The starting design is a 124-residue nanobody modelled against an antibiotic biosynthesis monooxygenase from Actinomycetes. All structures here are predicted, and every effect on binding comes from calculation rather than experiment.

The target sequence is: MPTVVATIWPKAEHRQAVVDVFRAVVPKVHEEDGCELYALHEADDRLVLVEQWTSGDALQAHLDGPTIVELNAGLNGRTERQADVVIMSPVPLGDPGKGVVVG

The starting nanobody is: QVKLEESGGGSVQTGGSLRLTCAASGRTFDRIANGWFRQAPGKEREFVSGIDWKGNNQGYADSVKGRFTISRDNAKNTVDLQMNSLKPEDTAIYYCAALEWDIDDGKLKPELYWGQGTQVTVSS

Residues are numbered sequentially along each chain, without an antibody numbering scheme. The nanobody covers a helical stretch of the target, from Gln60 to Ala73, and a neighbouring strand, from Asp84 to Ile87. Its CDR1 and CDR2 loops meet the target's Asp64, framework aromatics rest on the helical surface, and CDR3 reaches across to the strand. Each round makes replacements in the parent, the best design so far.

What does p.Asn57Trp do in CDR2, where the asparagine only grazes the target's Pro66? Affinity is expected to stay about the same. The tryptophan lies against the target's Glu32, Gly65 and Pro66, but the added contact brings no clear benefit, and the parent stays.

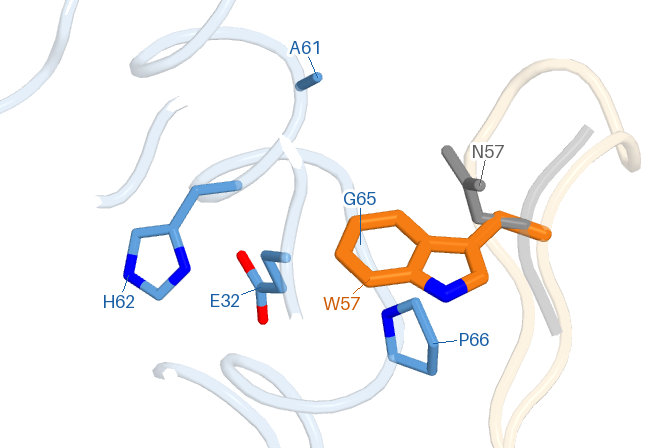
The p.Asn57Trp site near Glu32, Gly65 and Pro66, with the old side chain gray, the new one orange and target residues blue. In every panel, a dashed line is a polar contact in that particular model; only those that persist from model to model count as bonds in the text.

How does p.Gly59Asp fare, at another CDR2 position just within reach of the target's Pro66? No real change in affinity is predicted. The aspartate packs against Pro66 and forms a salt bridge with the target's Lys28, but it also approaches the target's negatively charged Glu70. Attraction and repulsion may cancel.

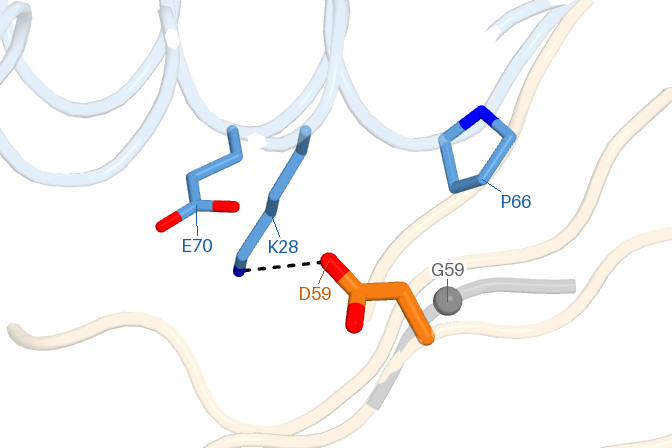
The p.Gly59Asp site with the target's Lys28, Pro66 and Glu70.

What comes of p.Asp52Glu, lengthening a CDR2 side chain that skims the target's Asp64, Gly65 and Pro66? The expected affinity holds steady. Glutamate reaches far enough to pack on Asp64, but one acid has little to offer another.

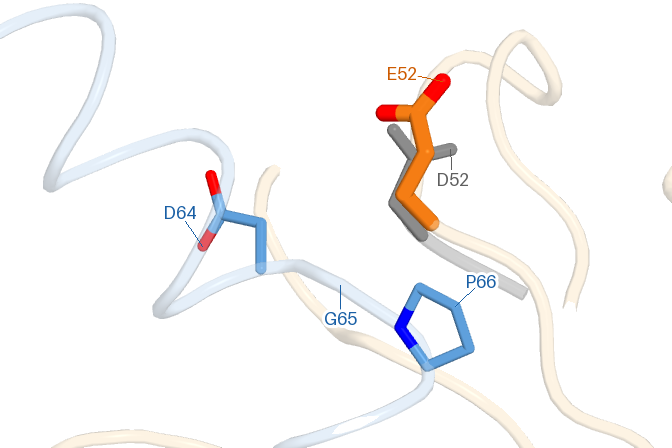
The p.Asp52Glu site with the target's Asp64, Gly65 and Pro66.

What happens with p.Gly50Ile/p.Asp52Tyr/p.Trp101Phe/p.Pro110Ile? The binder's Gly50 and Asp52 lie loosely near Pro66. In CDR3, Trp101 hydrogen-bonds to the backbone of the target's Leu63 and packs on Leu63, Ile68 and Val85, while Pro110 meets Asn72 and Gln82. This set is expected to reduce affinity greatly, and no reliable binding pose emerges. Added bulk in CDR2 might crowd the target, but no single replacement can be blamed.

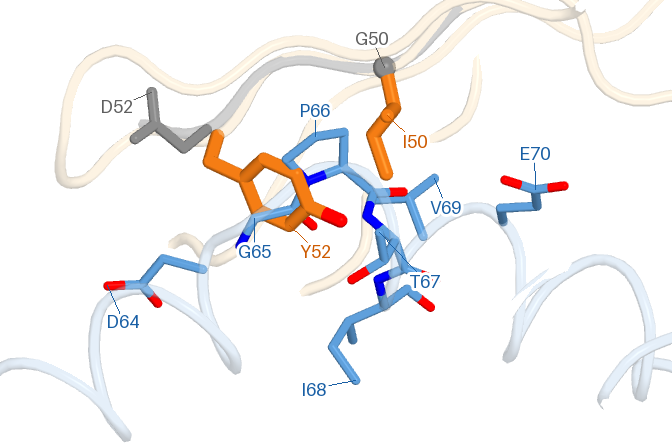
The p.Asp52Tyr and p.Gly50Ile sites, laid onto the parent's pose, beside target residues Asp64 to Glu70.

And p.Pro110Phe alone? The proline packs on the target's Asn72 and Gln82, and its backbone hydrogen-bonds to Gln82. The replacement is expected to enhance affinity greatly, and this design becomes the parent. The phenylalanine rests on the target's Leu63, Ile68 and Asn72, probably covering a hydrophobic patch that proline is too small to fill. Its neighbours adjust too: Trp101 leaves Ile68, packs on Gln60 and hydrogen-bonds to Asp64, while the binder's Ile103 meets Ile87.

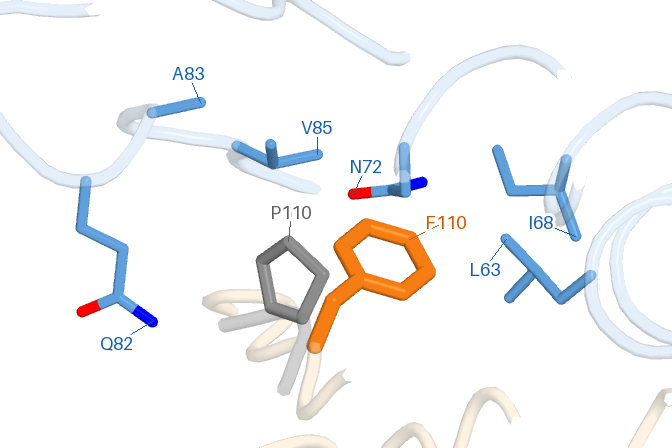
The p.Pro110Phe site with the target's Leu63, Ile68, Asn72 and Gln82.

How does CDR3 respond to p.Leu99Pro/p.Gly106Ser/p.Leu108Ile/p.Leu112Thr? Leu99 packs on the target's Ile68, Val69 and Asn72, and Leu112 on Ala73 and Asn76. Gly106 and Leu108 make backbone hydrogen bonds with the target's Ile87 and Val85, respectively, and Leu108 also packs on both and on Leu63. A steep drop in affinity is predicted, and the model cannot place the binder with confidence. Both the helix contacts and the strand pairing could be disturbed, though this round cannot separate the causes.

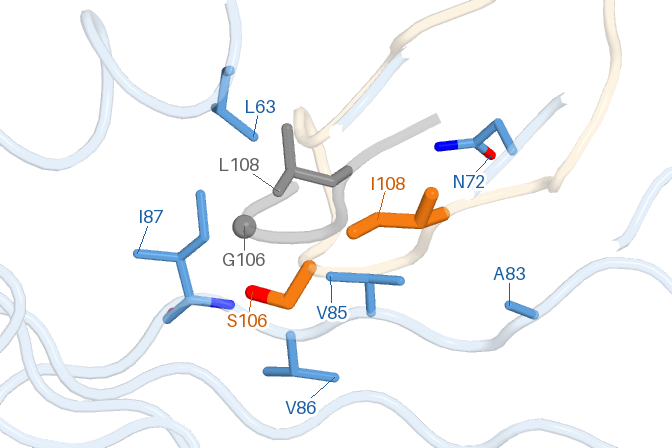
The p.Leu108Ile and p.Gly106Ser sites, laid onto the parent's pose, with the target's Leu63, Val85, Val86 and Ile87.

What is the effect of p.Arg31Thr, at a CDR1 arginine that forms a salt bridge with the target's Asp64? It is expected to leave affinity much as it is. Threonine makes no lasting contact, which suggests that the bridge contributes little, perhaps because water competes for both charges.

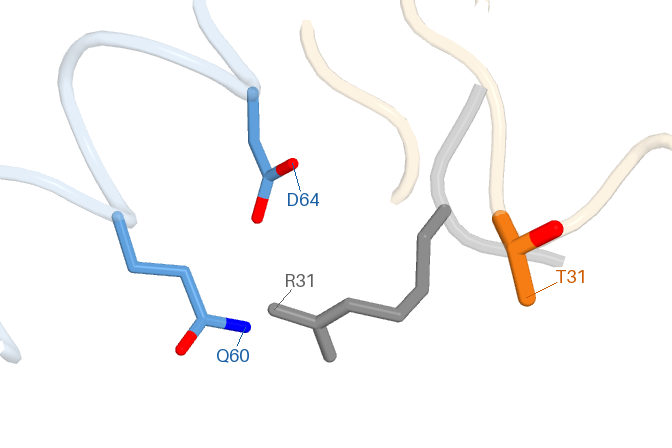
The p.Arg31Thr site with the target's Gln60 and Asp64.

Where does p.Asp52Asn/p.Trp53Ser/p.Trp101Thr/p.Asp105Asn lead? The binder's Asp52 is a marginal contact and Asp105 has no stable partner. Trp53 packs on and hydrogen-bonds to the target's Asp64, while Trp101 engages Gln60, Leu63 and Asp64. Predicted affinity is essentially unchanged, so the parent stays. Asn52 packs on Asp64, Ser53 hydrogen-bonds to it through backbone and side chain, Thr101 only brushes Leu63, and Asn105 stays clear. Elsewhere, the binder's Phe110 gains a backbone bond to Gln82 and Ile103 leaves Ile87. Neither tryptophan seems indispensable in this combination, although gains may be masking losses.

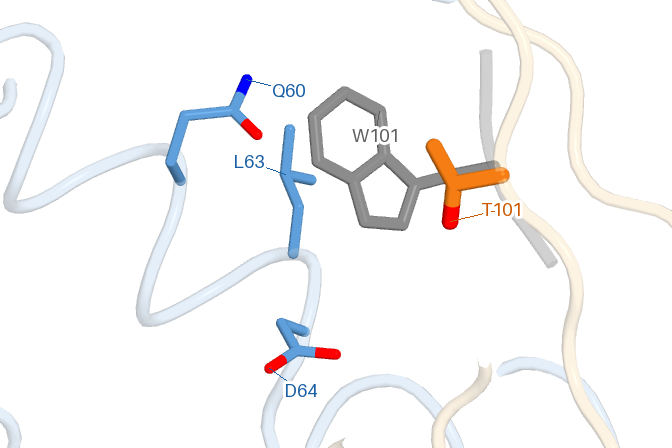
The p.Trp101Thr site with the target's Gln60, Leu63 and Asp64.

What about p.Leu108Pro, where leucine packs on the target's Leu63, Val85 and Ile87 and pairs with the Val85 backbone? This is expected to reduce affinity. Proline still touches Val85 and Ile87, but the Leu63 contact and the backbone bond disappear. The binder's Ile103 and Lys107 also lose their packing on the strand. Proline has no amide hydrogen to donate, which probably weakens the pairing of the two chains.

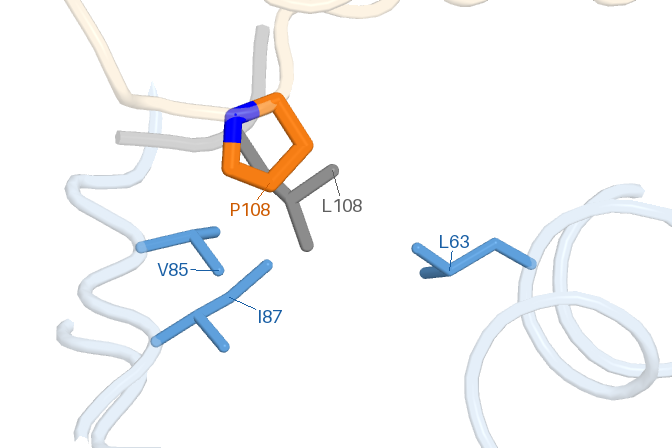
The p.Leu108Pro site with the target's Leu63, Val85 and Ile87.

What does p.Asp52Asn do by itself, removing a negative charge that sits lightly against the target's Asp64, Gly65 and Pro66? The prediction is for similar affinity. Asparagine remains a faint contact, and the binder's Trp53 lets go of Asp64. Any relief of charge repulsion is apparently small, or offset by that loss.

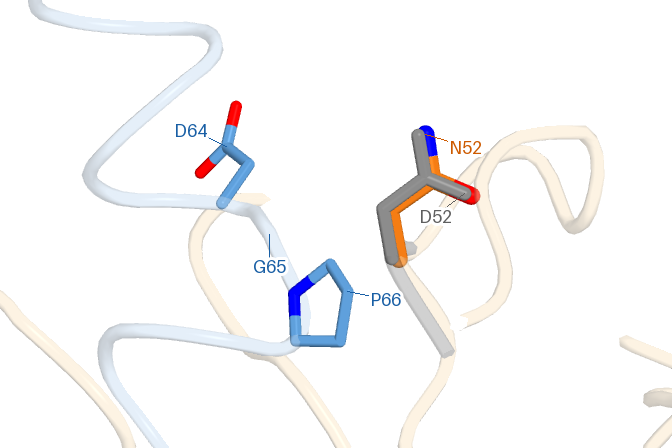
The p.Asp52Asn site with the target's Asp64, Gly65 and Pro66.

How does p.Asn34Phe play out in CDR1, where the asparagine hardly reaches the target's Val69? Affinity is expected to be largely unaffected. The ring gets no more purchase on Val69, so this side chain probably points away from the interface.

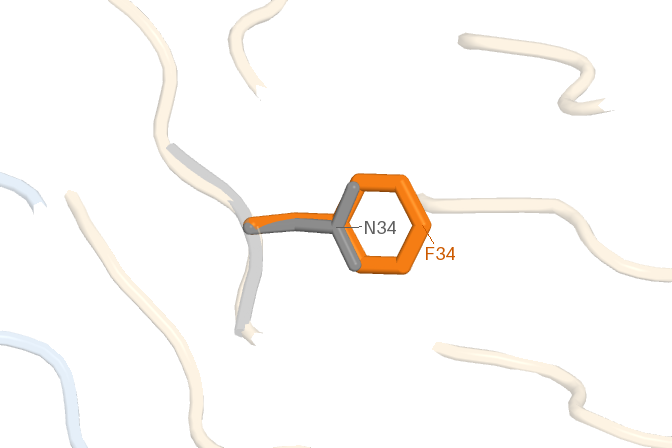
The p.Asn34Phe site, with no target residue close enough to be drawn.

What follows from p.Leu99Pro alone, at the leucine resting on the target's Ile68, Val69 and Asn72? It is expected to reduce affinity sharply, and again there is no trustworthy pose. Proline likely both removes hydrophobic packing and distorts the base of CDR3. This replacement could be enough to account for the earlier combined result, leaving its companions untested.

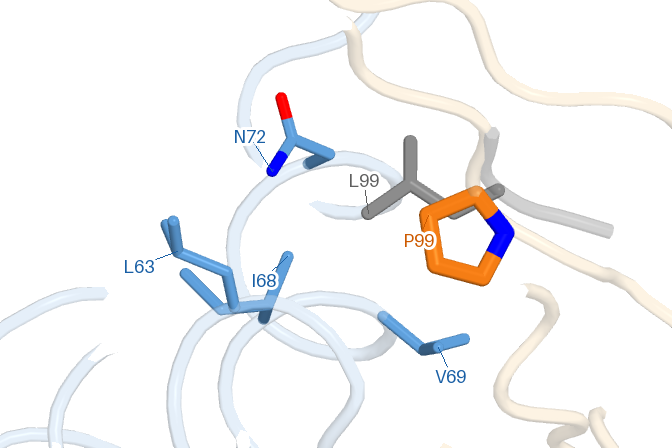
The p.Leu99Pro site with the target's Leu63, Ile68, Val69 and Asn72.

How does p.Leu108Val compare, at the leucine that touches the target's Leu63 and Ile87 and bonds to the backbone of Val85? It is expected to enhance affinity, and is carried forward into the new parent. Valine keeps the same partners and the backbone bond, so contacts do not explain the gain. One possibility is that valine, which favors extended strands and retains the amide hydrogen that proline lacks, steadies the pairing.

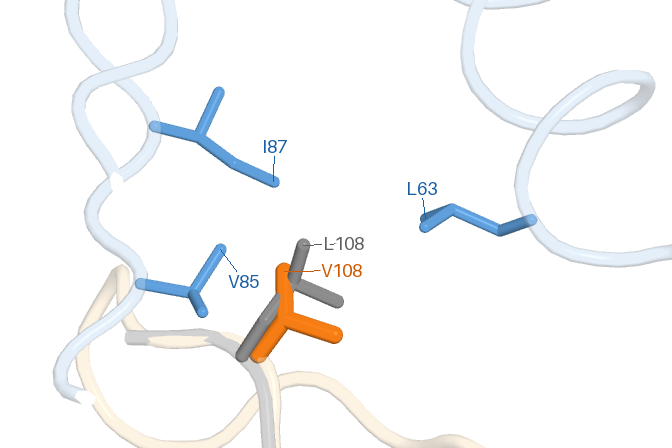
The p.Leu108Val site with the target's Leu63, Val85 and Ile87.

What results from p.Ala33Tyr, at a CDR1 alanine in light contact with the target's Asp64, Gly65 and Val69? A large loss of affinity is predicted, even though tyrosine packs on Gly65, Pro66 and Val69. The binder probably approaches the target too closely here to house a ring without strain.

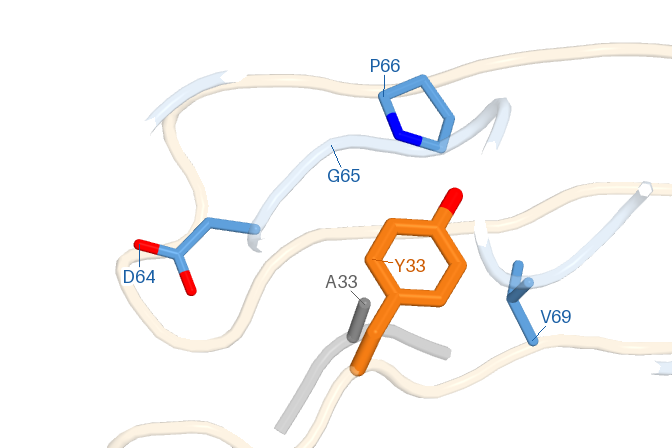
The p.Ala33Tyr site with the target's Asp64, Gly65, Pro66 and Val69.

What does p.Asn56Thr change, at a CDR2 residue with no consistent target contact? Expected affinity is about level with the parent's. Threonine finds no partner either, as one might expect of a swap outside the interface.

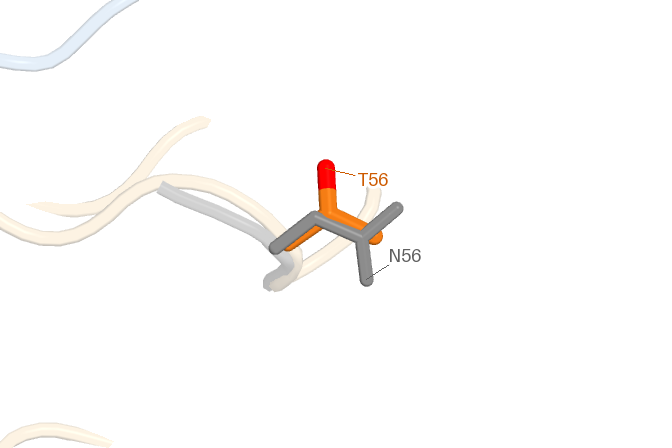
The p.Asn56Thr site, with no target residue near enough to be shown.

How do p.Ile51Leu/p.Leu99Gln/p.Ile103Leu/p.Phe110Tyr act together? The binder's Ile51 grazes the target's Pro66, Leu99 packs on Ile68, Val69 and Asn72, Ile103 on Ile87, and Phe110 on Leu63, Ile68 and Asn72. The combination is expected to reduce affinity substantially. Gln99 hydrogen-bonds to Asn72 but leaves Ile68, and the two new leucines make only slight contact. Tyr110 keeps the ring's partners and adds a backbone bond to Gln82, while the binder's Arg31 loses its salt bridge and Trp101 its bond to Leu63. Polar groups may be costly on this hydrophobic patch, though no replacement is isolated.

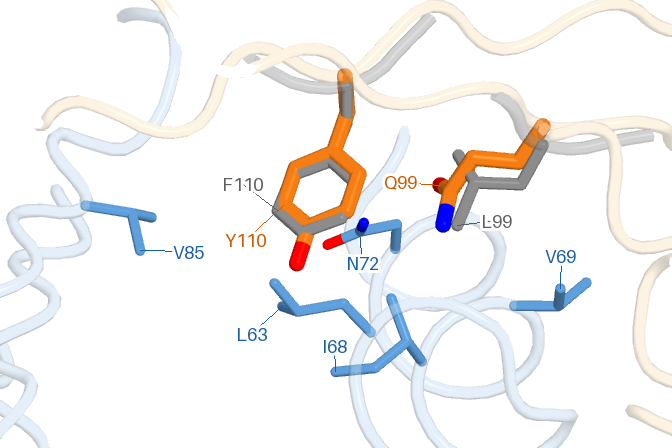
The p.Phe110Tyr and p.Leu99Gln sites with the target's Leu63, Ile68, Val69 and Asn72.

What of p.Ile32Ala/p.Asn34Val/p.Trp53Ser/p.Asn57Arg? The binder's Ile32 has no steady contact, Asn34 and Asn57 just reach the target's Val69 and Pro66, and Trp53 packs on and hydrogen-bonds to Asp64. This set is expected to enhance affinity, and all four replacements pass into the parent. Ala32 and Val34 remain peripheral, Ser53 bonds to Asp64 backbone to backbone, and Arg57 packs on the target's Ala61 and bonds to its backbone. The binder's Ala33 now packs on Gly65 and Val69, and Asp52 on Gly65, while Arg31's salt bridge and Phe37's contact with Val69 are lost. Smaller side chains may let the loops settle closer, but the credit belongs to the set.

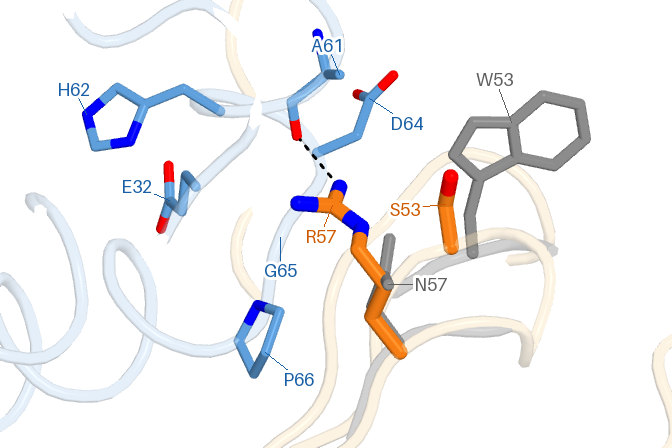
The p.Asn57Arg and p.Trp53Ser sites with the target's Ala61, Asp64, Gly65 and Pro66.

What does p.Ala97Phe bring to the base of CDR3, where alanine scarcely touches the target's Val69? Affinity is expected to fall. The ring packs on the target's Val69, Asn72 and Ala73, and the binder's Phe37 regains Val69. However, Leu112 loses Ala73 and Asn76, and Ala33 loses Gly65. The extra bulk seems to displace neighbours that already fit.

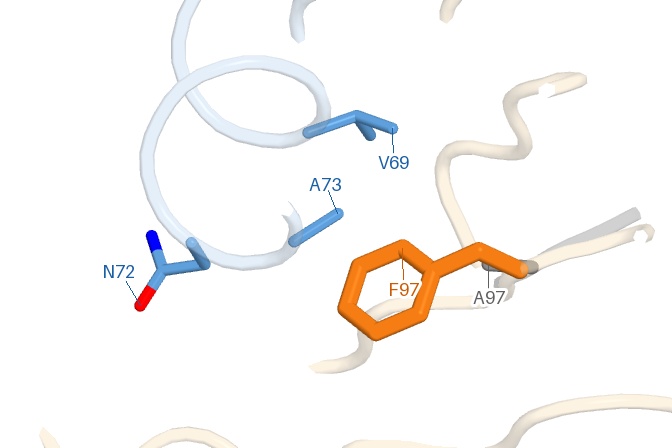
The p.Ala97Phe site with the target's Val69, Asn72 and Ala73.

What happens on reverting position 57 with p.Arg57Asn, given the arginine's packing and hydrogen bond with the target's Ala61? No appreciable shift in affinity is expected, and the parent is kept. Asparagine returns to grazing Pro66. The earlier gain therefore probably comes from among the replacements at positions 32, 34 and 53.

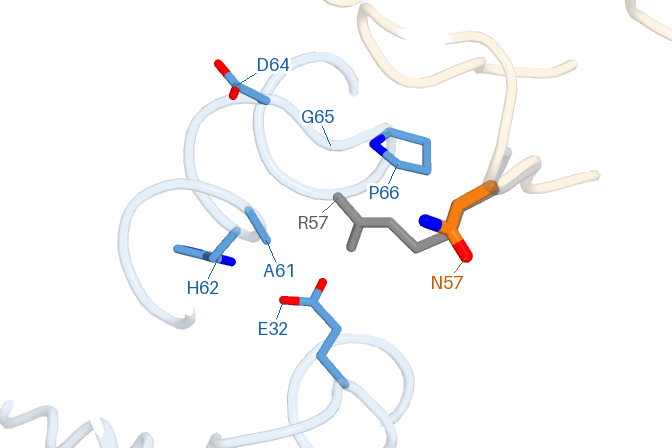
The p.Arg57Asn site with the target's Ala61, Asp64, Gly65 and Pro66.

The best design overall carries p.Ile32Ala/p.Asn34Val/p.Trp53Ser/p.Asn57Arg/p.Leu108Val/p.Pro110Phe. It has a confidently modelled interface and is expected to bind far more tightly than the starting design.

Its sequence is: QVKLEESGGGSVQTGGSLRLTCAASGRTFDRAAVGWFRQAPGKEREFVSGIDSKGNRQGYADSVKGRFTISRDNAKNTVDLQMNSLKPEDTAIYYCAALEWDIDDGKVKFELYWGQGTQVTVSS

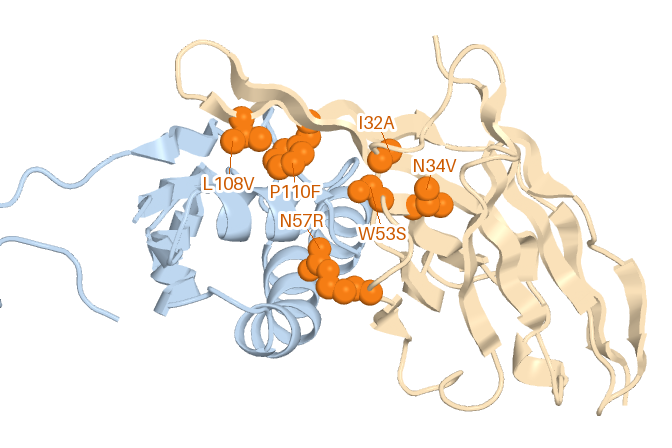
The final complex, with the target pale blue, the binder pale orange and side chains that differ from the start as orange spheres.

For this target, the predictions favor hydrophobic cover of Leu63, Ile68 and Val69, supplied by the binder's Phe110 and Leu99. They also favor backbone pairing with the target's Val85 and Ile87 through the binder's Gly106 and position 108, where valine does best of the residues tried. The binder's Phe37, Phe47, Leu112 and Trp114 extend the contact over the target's Glu70, Ala73 and Asn76, though the aromatics among them are untested.

Near the target's Gly65 and Val69, the predictions favor small side chains, with alanine at binder positions 33 and 97 and possibly serine at 53. Extra contacts at 57 and 59, or a salt bridge from 31, make little computed difference. The things to avoid are proline at 99 or 108, aromatic bulk at 33 or 97 and, less certainly, polar groups on the hydrophobic patch.